# Mutating a minibinder against a Nitrospina Rieske domain

The target is a Rieske domain-containing protein from Nitrospina sp. Its binding site combines a stretch of strands with neighboring loops.

Target sequence: MAAHKVANISELNEGECKTYTVEGQSIAVFNVGGKFTAIDDTCAHRGGSLGSGTLEGDIVTCPLHGWQYDVTTGECKMNPQVTLKSFEVKVDGDSLVLEV

Starting minibinder, 82 residues: GFFDGEEYLRVRFRYLRRGRERELTVYFDRDFFEDDGDELADRTFRRLRRDPRVRRKFRRHHRRMFRFMPGVRLLSMTIEAV

The two are predicted to dock like this:
């Protein structure tokens, strides 16, 4: 696994999410109450971008058809058989660092 | 389809959470209507936007989405063809 700086922490405020591409993978990063989490950006339903979705608490809603995920576990609320891959996010000084 | 002038219905759900207005935007393509086996699947998105059955369908759908987001209450819903 390799560490990648993806942003300054100031770029992702509480309740926000964004997509970052790291080693050819699209990864959604979420600020949940000051804690950062990351999951695969690609919704399992129709491939919508979760980092382009709406975060409320620890639930993100995909902008395509509204499938929902727990952003701390990757679990799909609409289909419990689906869990998206999670990634470690660390804060190093003022930087968000993603372990891929 | 896109060549009918629309590819998606964009639905903006305005809701209240902790005394603040928030907005959830979700896009629905034609696949959303195909599972229902109803007349809605055969209509253009411009016509679907205006159909009261579509508004009722999205009002039911939002309850499923909001089930996992406790403490939210729907204020309004705007449906547009895009």
């Amino acid at each position: 696994m390799a560490a990648h700086k993806v942003a300054n922490i100031s770029e992702l405020n509480e309740g926000e999410c964004k997509t970052y591409t790291v080693e050819g993978q699209s990864i959604a990063v979420f600020n949940v109450g000051g804690k950062f989490t990351a999951i695969d950006d690609t919704c399992a339903h129709r491939g919508g971008s979760l980092g382009s979705g709406t975060l409320e608490g620890d639930i993100v809603t995909c902008p395509l058809h509204g499938w929902q995920y727990d952003v701390t576990t990757g679990e799909c609320k609409m289909n419990p058989q689906v869990t998206l891959k999670s990634f470690e996010v660390k804060v190093d000084g003022d930087s968000l660092v993603l372990e891929v | 389809g896109f060549f009918d002038g629309e590819e998606y219905l964009r639905v903006r759900f305005r809701y209240l959470r902790r005394g603040r207005e928030r907005e959830l935007t979700v896009y629905f393509d034609r696949d959303f209507f195909e599972d229902d086996g109803d007349e809605l699947a055969d209509r253009t998105f411009r016509r679907l936007r205006r159909d009261p059955r579509v508004r009722r369908k999205f009002r039911r759908h939002h309850r499923r989405m909001f089930r996992f987001m406790p403490g939210v209450r729907l204020l309004s819903m705007t449906i547009e063809a895009v």

The structures and binding effects described here, however plausible, were computed rather than measured.

At the start, the binder's second strand lay against target Thr54, Thr61, Pro63, His65 and Gly66. Its first strand reached target Glu56, its first helix met target Arg46, and its third helix met target Gln68. Each variant mutated the working design, meaning the best binder so far.

## Arg22 to Tyr, Val26 to Met, Met65 to Leu, Phe68 to Gln

This variant of the binder lost much of its predicted affinity. Arg22 had formed a salt bridge with target Glu56, which neutral tyrosine cannot do. Val26 and Met65 had rested on target Gly66, and Phe68 on target Lys77. The variant could not be placed reliably, so lost charge pairing and disturbed packing are only possible causes.

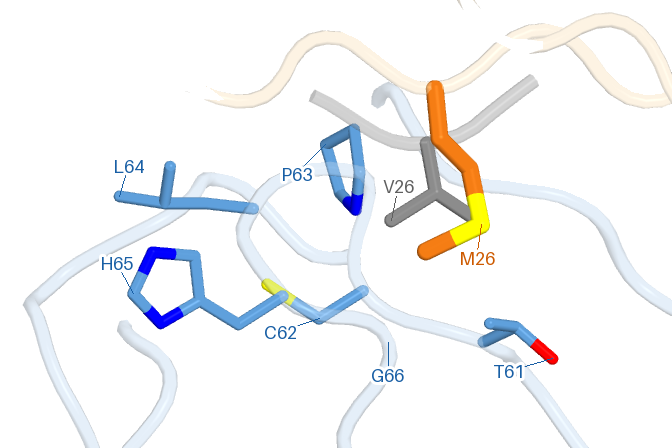
Val26 to Met, overlaid on the earlier pose near target His65 and Gly66, with the old side chain gray, the new one orange and target residues blue. Only one of the repeated predictions is pictured each time, with dashes for its possible hydrogen bonds; the text follows the consensus of the predictions, so the two can differ.

## Tyr8 to Phe, Asp31 to Val, Met69 to Lys

Modeling suggested that, upon these mutations, the binder lost considerable affinity. Its placement became uncertain. Valine could not replace the salt bridge from Asp31 to target Arg46, and lysine brought a charge where Met69 had touched target Glu56 and nonpolar Ile59. Tyr8, previously against target Leu64, lost only its hydroxyl.

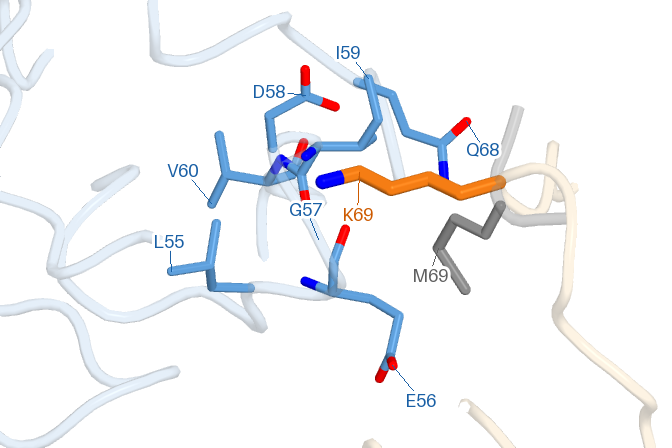
Met69 to Lys, overlaid on the earlier pose near target Glu56 and Ile59.

## Asp31 to Glu, Phe32 to Tyr, Met65 to Phe, Met69 to Trp

For this variant, predicted affinity rose relative to the working design. Glu31 kept the salt bridge to target Arg46, and Tyr32 settled against target His65, which Phe32 had only grazed. Phe65 retained the contacts with target Gly66 and Gln68, and Trp69 those with target Glu56 and Ile59.

Elsewhere, binder Arg67 gained a hydrogen bond to target Gln68 and binder Phe68 reached target Ile59, while binder His61 lost its hydrogen bond to the target His65 backbone. Broad, rigid rings may cover this surface better than flexible methionines, although no mutation was tested alone. All four were carried forward.

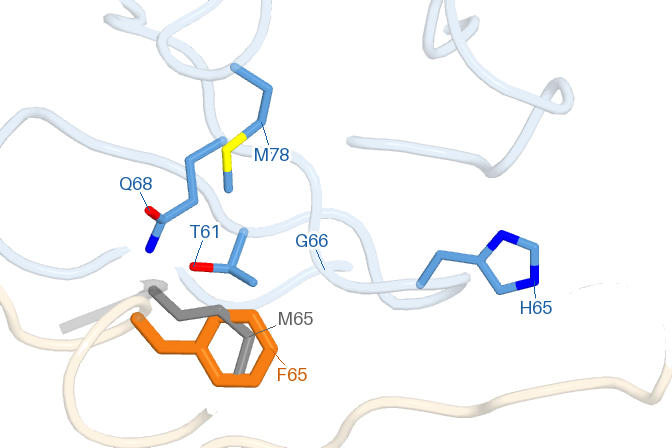
Met65 to Phe beside target Gly66, Gln68 and Met78.

## Arg22 to Lys, Asp29 to Tyr, Arg67 to Gln

Under these mutations, computed affinity moved sharply downward. Lys22 preserved the salt bridge to target Glu56 but lost arginine's hydrogen bond to the target Leu55 backbone. Tyr29 leaned on target Leu64 and bonded to target His65 through its own backbone, while Gln67 let go of target Gln68. The original polar side chains may have offered better hydrogen-bond geometry.

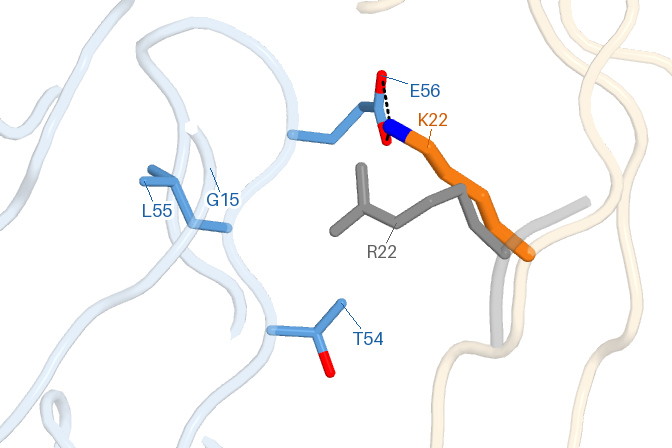
Arg22 to Lys beside target Leu55 and Glu56.

## Arg17 to Gln, Asp35 to Ser, Arg67 to Lys, Phe68 to Trp

Given these mutations, the variant was expected to fall far short of the working design in binding. Salt bridges from Arg17 to target Glu56 and from Asp35 to target Arg46 disappeared, as did the hydrogen bond from Arg67 to target Gln68. Trp68 kept its predecessor's partners, and binder Trp69 added contacts with target Thr54, Thr61 and the Ile59 backbone. These gains apparently could not offset the polar losses.

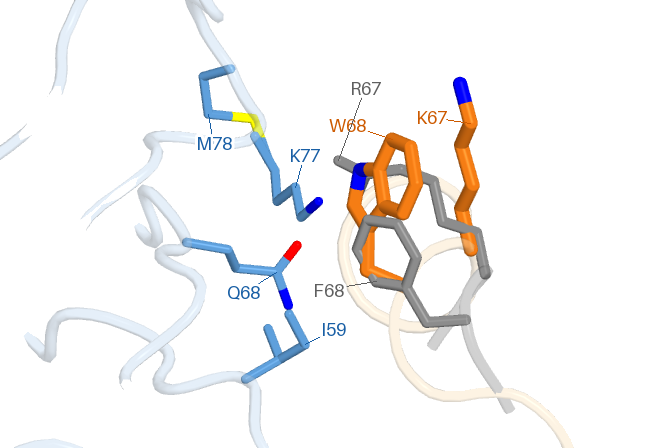
Phe68 to Trp and Arg67 to Lys beside target Ile59, Gln68 and Lys77.

## Gly1 to Asp, Tyr32 to Phe, Trp69 to Asn

This variant suffered a large loss of predicted affinity. No dependable complex emerged, but small, polar asparagine seems a poor substitute for tryptophan against target Ile59. Tyr32, which had rested on target His65, also lost its hydroxyl. Gly1 had made no lasting contact.

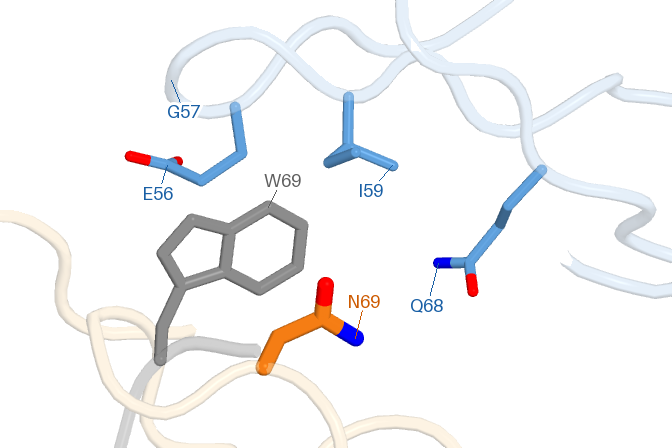
Trp69 to Asn, overlaid on the earlier pose near target Glu56 and Ile59.

## Tyr8 to Trp, Asp29 to Glu, Glu31 to Asp, Phe68 to Leu

Modeling suggested that these mutations cost the binder much of its affinity. The new contacts were unresolved. Asp29 had hydrogen-bonded to target His65 and Glu31 had paired with target Arg46, so side-chain length may matter even when charge is conserved. Leucine also removed the ring lying on target Ile59 and Lys77, whereas Tyr8 had only brushed target Leu64.

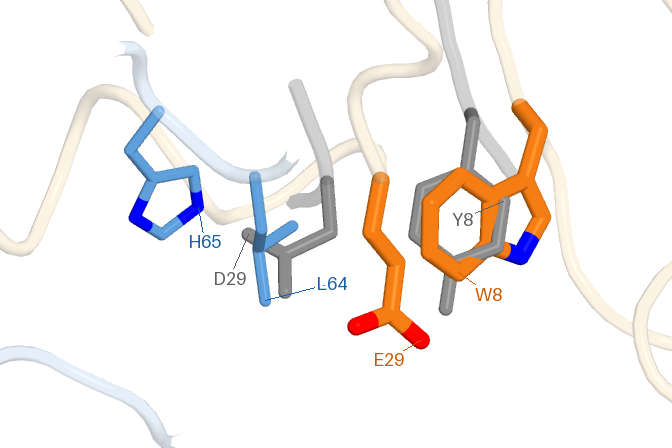
Tyr8 to Trp and Asp29 to Glu, overlaid on the earlier pose near target Leu64 and His65.

## Tyr15 to Trp, Tyr27 to Gln, Arg67 to Glu

For this variant, predicted affinity fell far below that of the working design. Tyr27 had made backbone hydrogen bonds with target Pro63 and His65 while resting against the proline. Glutamine can make such bonds but lacks the ring. The hydrogen bonds from Tyr15 to target Glu56 and Arg67 to target Gln68 were also at risk, though the model was too uncertain to confirm any loss.

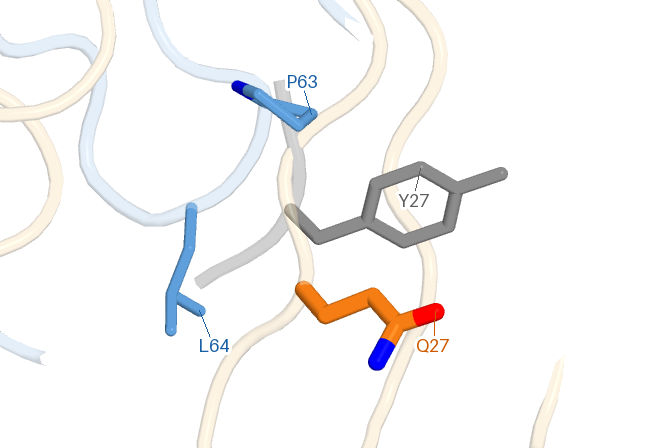
Tyr27 to Gln, overlaid on the earlier pose near target Pro63 and Leu64.

## Gly5 to Glu, Leu24 to Arg, Phe65 to Met, Phe68 to Arg

Under these mutations, modeled affinity dropped steeply. No clear binding mode remained. Arginines replaced nonpolar side chains lying on target Thr54 and Thr61 (Leu24) and target Ile59 and Lys77 (Phe68), perhaps burying charge or repelling the lysine. Position 65 also lost its ring beside target Gly66, while Gly5 had no regular partner.

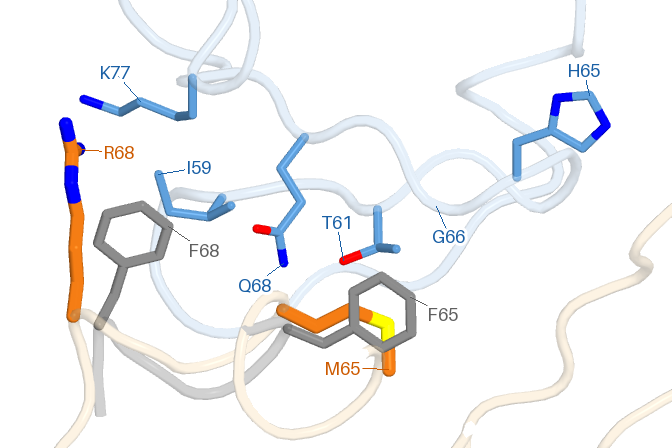
Phe65 to Met and Phe68 to Arg, overlaid on the earlier pose near target Ile59, Gly66 and Lys77.

## Arg22 to Tyr, Asp29 to Ser, Asp35 to Glu

Given these mutations, the variant was expected to bind far more weakly than the working design. Its orientation was unsettled. Tyrosine removed a positive charge facing target Glu56, and serine may have been too short to reach target His65. Glu35 kept the charge suited to target Arg46 but carried it farther out.

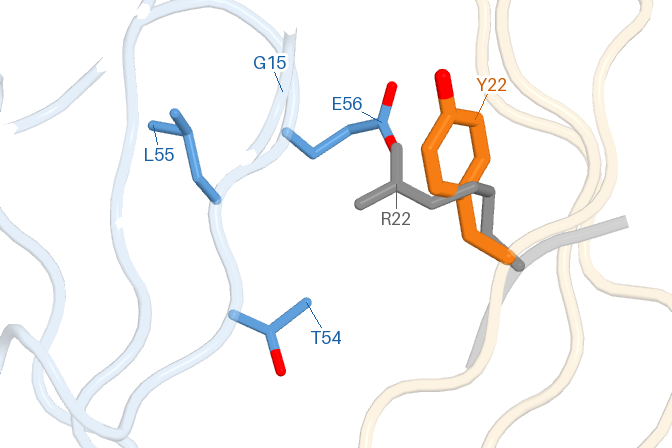
Arg22 to Tyr, overlaid on the earlier pose near target Leu55 and Glu56.

## Arg17 to Asn, Arg22 to Asn, Glu23 to Asn

The triple asparagine variant lost a great deal of predicted affinity. It could not be positioned with confidence. Both arginines had formed salt bridges with target Glu56, and asparagine has neither their charge nor their reach. That probably mattered more than changing Glu23, which had scarcely met target Thr54.

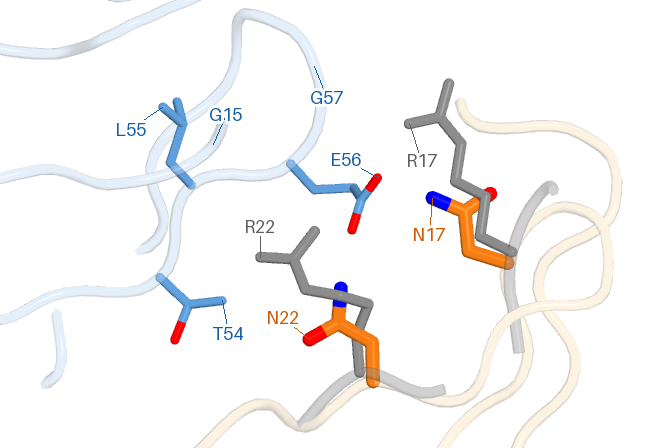
Arg22 to Asn and Arg17 to Asn, overlaid on the earlier pose near target Glu56.

## Arg17 to Gly, Arg22 to Ile, Asp29 to Lys, Asp35 to Met

Modeling suggested that, upon these mutations, affinity fell heavily. No trustworthy structure resulted, but the new side chains could not sustain the former salt bridges to target Glu56 or the one from position 35 to target Arg46. Lys29 reversed the charge beside target His65, and flexible glycine may have loosened the binder's first strand.

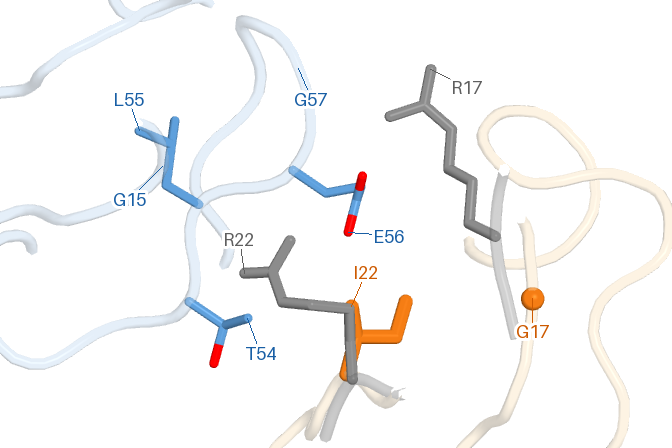
Arg22 to Ile and Arg17 to Gly, overlaid on the earlier pose near target Leu55 and Glu56.

## Asp36 to Glu, Leu40 to Glu, Thr44 to Arg

For this variant, predicted affinity rose far above that of the working design. The positions lie in the binder's first helix, the following loop and the second helix, and none touched the target consistently before or after. Binder Asp35, however, gained a hydrogen bond and packing with target His45, and binder Phe65 reached target Met78. Binder Asp29 stopped packing against target His65 but kept its hydrogen bond.

Direct contacts of the mutated residues do not explain the gain. Glutamate and arginine suit helices and exposed surfaces, so they may have steadied or shifted this region. All three were carried forward.

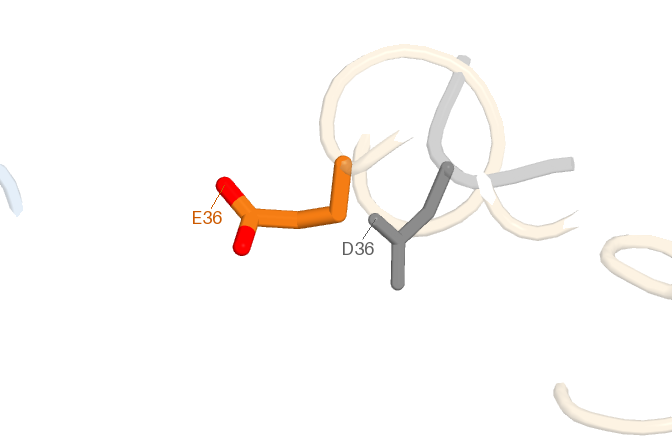
Asp36 to Glu, with no target residue near enough to draw.

## Glu31 to Asp, Phe65 to Met, Phe68 to Lys, Trp69 to Ser

Under these mutations, computed affinity moved far downward. The bound arrangement was uncertain. The three aromatic residues had together covered target Glu56, Ile59, Gly66, Lys77 and Met78, and flexible or small replacements probably dismantled that patch. Asp31 also shortened the reach toward target Arg46 and His65.

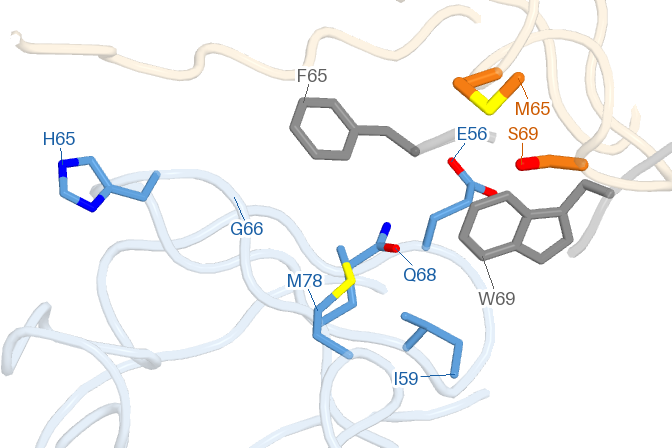
Phe65 to Met and Trp69 to Ser, overlaid on the earlier pose near target Ile59, Gly66 and Met78.

## Glu23 to Ala, Leu24 to Lys, Arg64 to Pro, Phe68 to Met

Given these mutations, the variant was expected to trail the working design badly in binding. Its contacts could not be assigned. Lysine put a charge where Leu24 had met target Thr54 and Thr61, and methionine removed the ring against target Ile59 and Lys77. Glu23 and Arg64 had made only marginal contact, but proline may have distorted the binder's third helix.

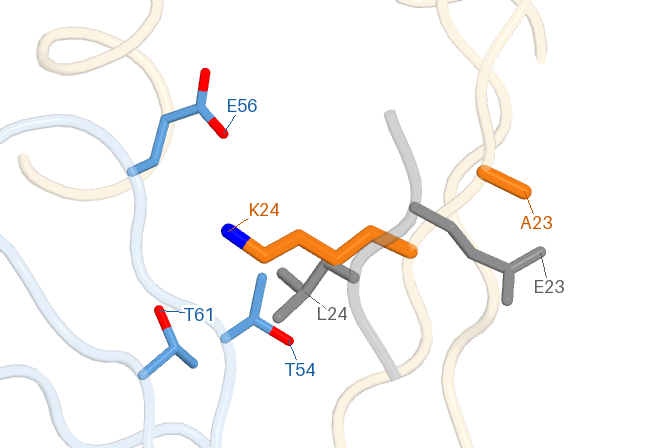
Leu24 to Lys and Glu23 to Ala near target Thr54, Glu56 and Thr61.

## Glu23 to Phe, Asp29 to Thr, Arg67 to Gln, Phe68 to Trp

This variant gave up much of the binder's predicted affinity. Arg67 had hydrogen-bonded to target Gln68 and the Lys77 backbone, and Asp29 to target His65. Losing these bonds is a plausible cause, since Glu23 was peripheral and Trp68 had preserved packing in an earlier variant. Without a reliable complex, that remains an inference.

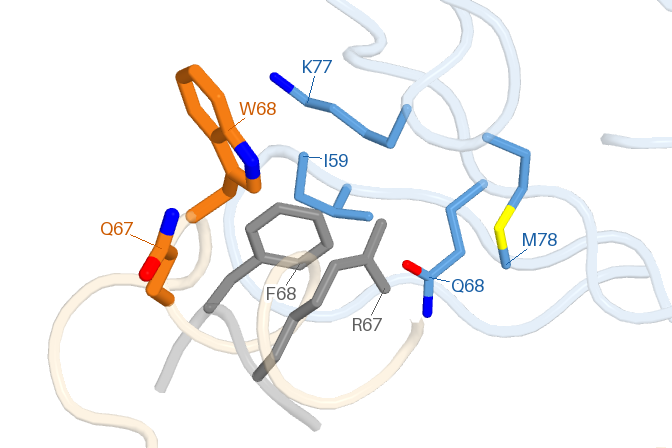
Phe68 to Trp and Arg67 to Gln near target Ile59, Gln68 and Lys77.

## Asp29 to Arg, Glu31 to Asp, Phe68 to Val

Modeling suggested that, upon these mutations, the binder lost substantial affinity. No convincing placement was found. Arg29 replaced a hydrogen-bond acceptor for target His65 with a bulky positive group, Asp31 offered less reach toward target Arg46, and valine was probably too small to span target Ile59 and Lys77.

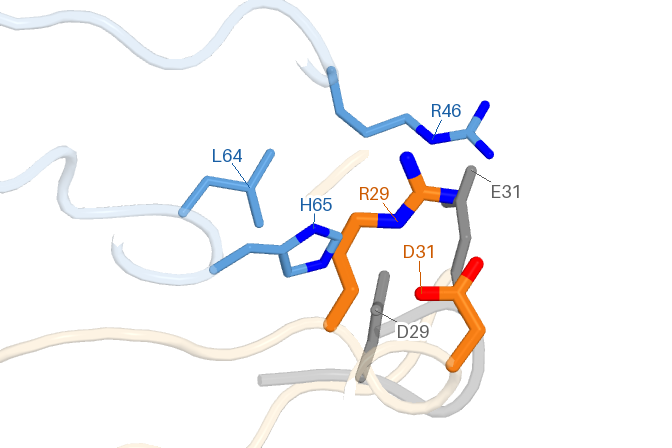
Asp29 to Arg and Glu31 to Asp, overlaid on the earlier pose near target Arg46 and His65.

## The resulting design

The best design combined Asp31 to Glu, Phe32 to Tyr, Met65 to Phe and Met69 to Trp with Asp36 to Glu, Leu40 to Glu and Thr44 to Arg. It was predicted to bind far better than the starting design, and its interface was modeled with confidence.

Final sequence: GFFDGEEYLRVRFRYLRRGRERELTVYFDREYFEDEGDEEADRRFRRLRRDPRVRRKFRRHHRRFFRFWPGVRLLSMTIEAV

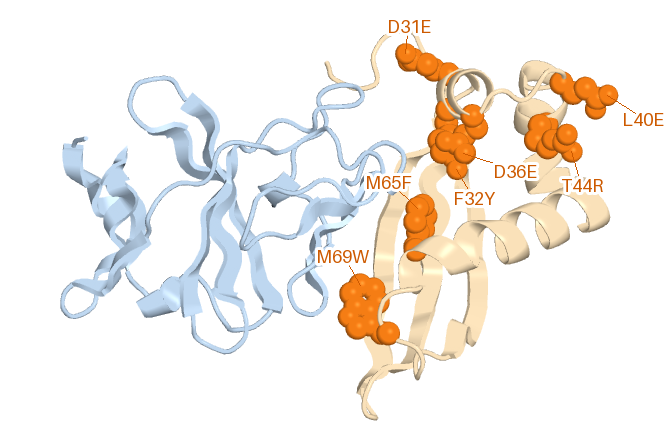
The whole final complex, with the target pale blue, the binder pale orange and side chains that differ from the start as orange spheres.

## What this target wants from a binder

The predictions favor a central strand in which binder Tyr27 pairs with the backbone of target Pro63 and His65, supported by nonpolar Leu24 and Val26. Around it they favor complementary polar groups: Arg17, Arg22 and Tyr15 for target Glu56, acidic Glu31 and Asp35 for target Arg46, and Asp29 and Tyr32 for target His65. Binder Asp35 also engages target His45.

They further favor aromatic side chains at binder positions 65, 68 and 69 over target Ile59, Gly66, Lys77 and Met78, with Arg67 bonding to target Gln68. Away from the interface, binder Glu36, Glu40 and Arg44 were favored as a set.

The predictions argue against neutralizing the salt bridges, putting charges at packing positions 24, 68 and 69, shrinking the aromatic patch, or replacing Asp29 or Arg67. Because every variant carried several mutations, these preferences are firmer for the combinations than for any single position.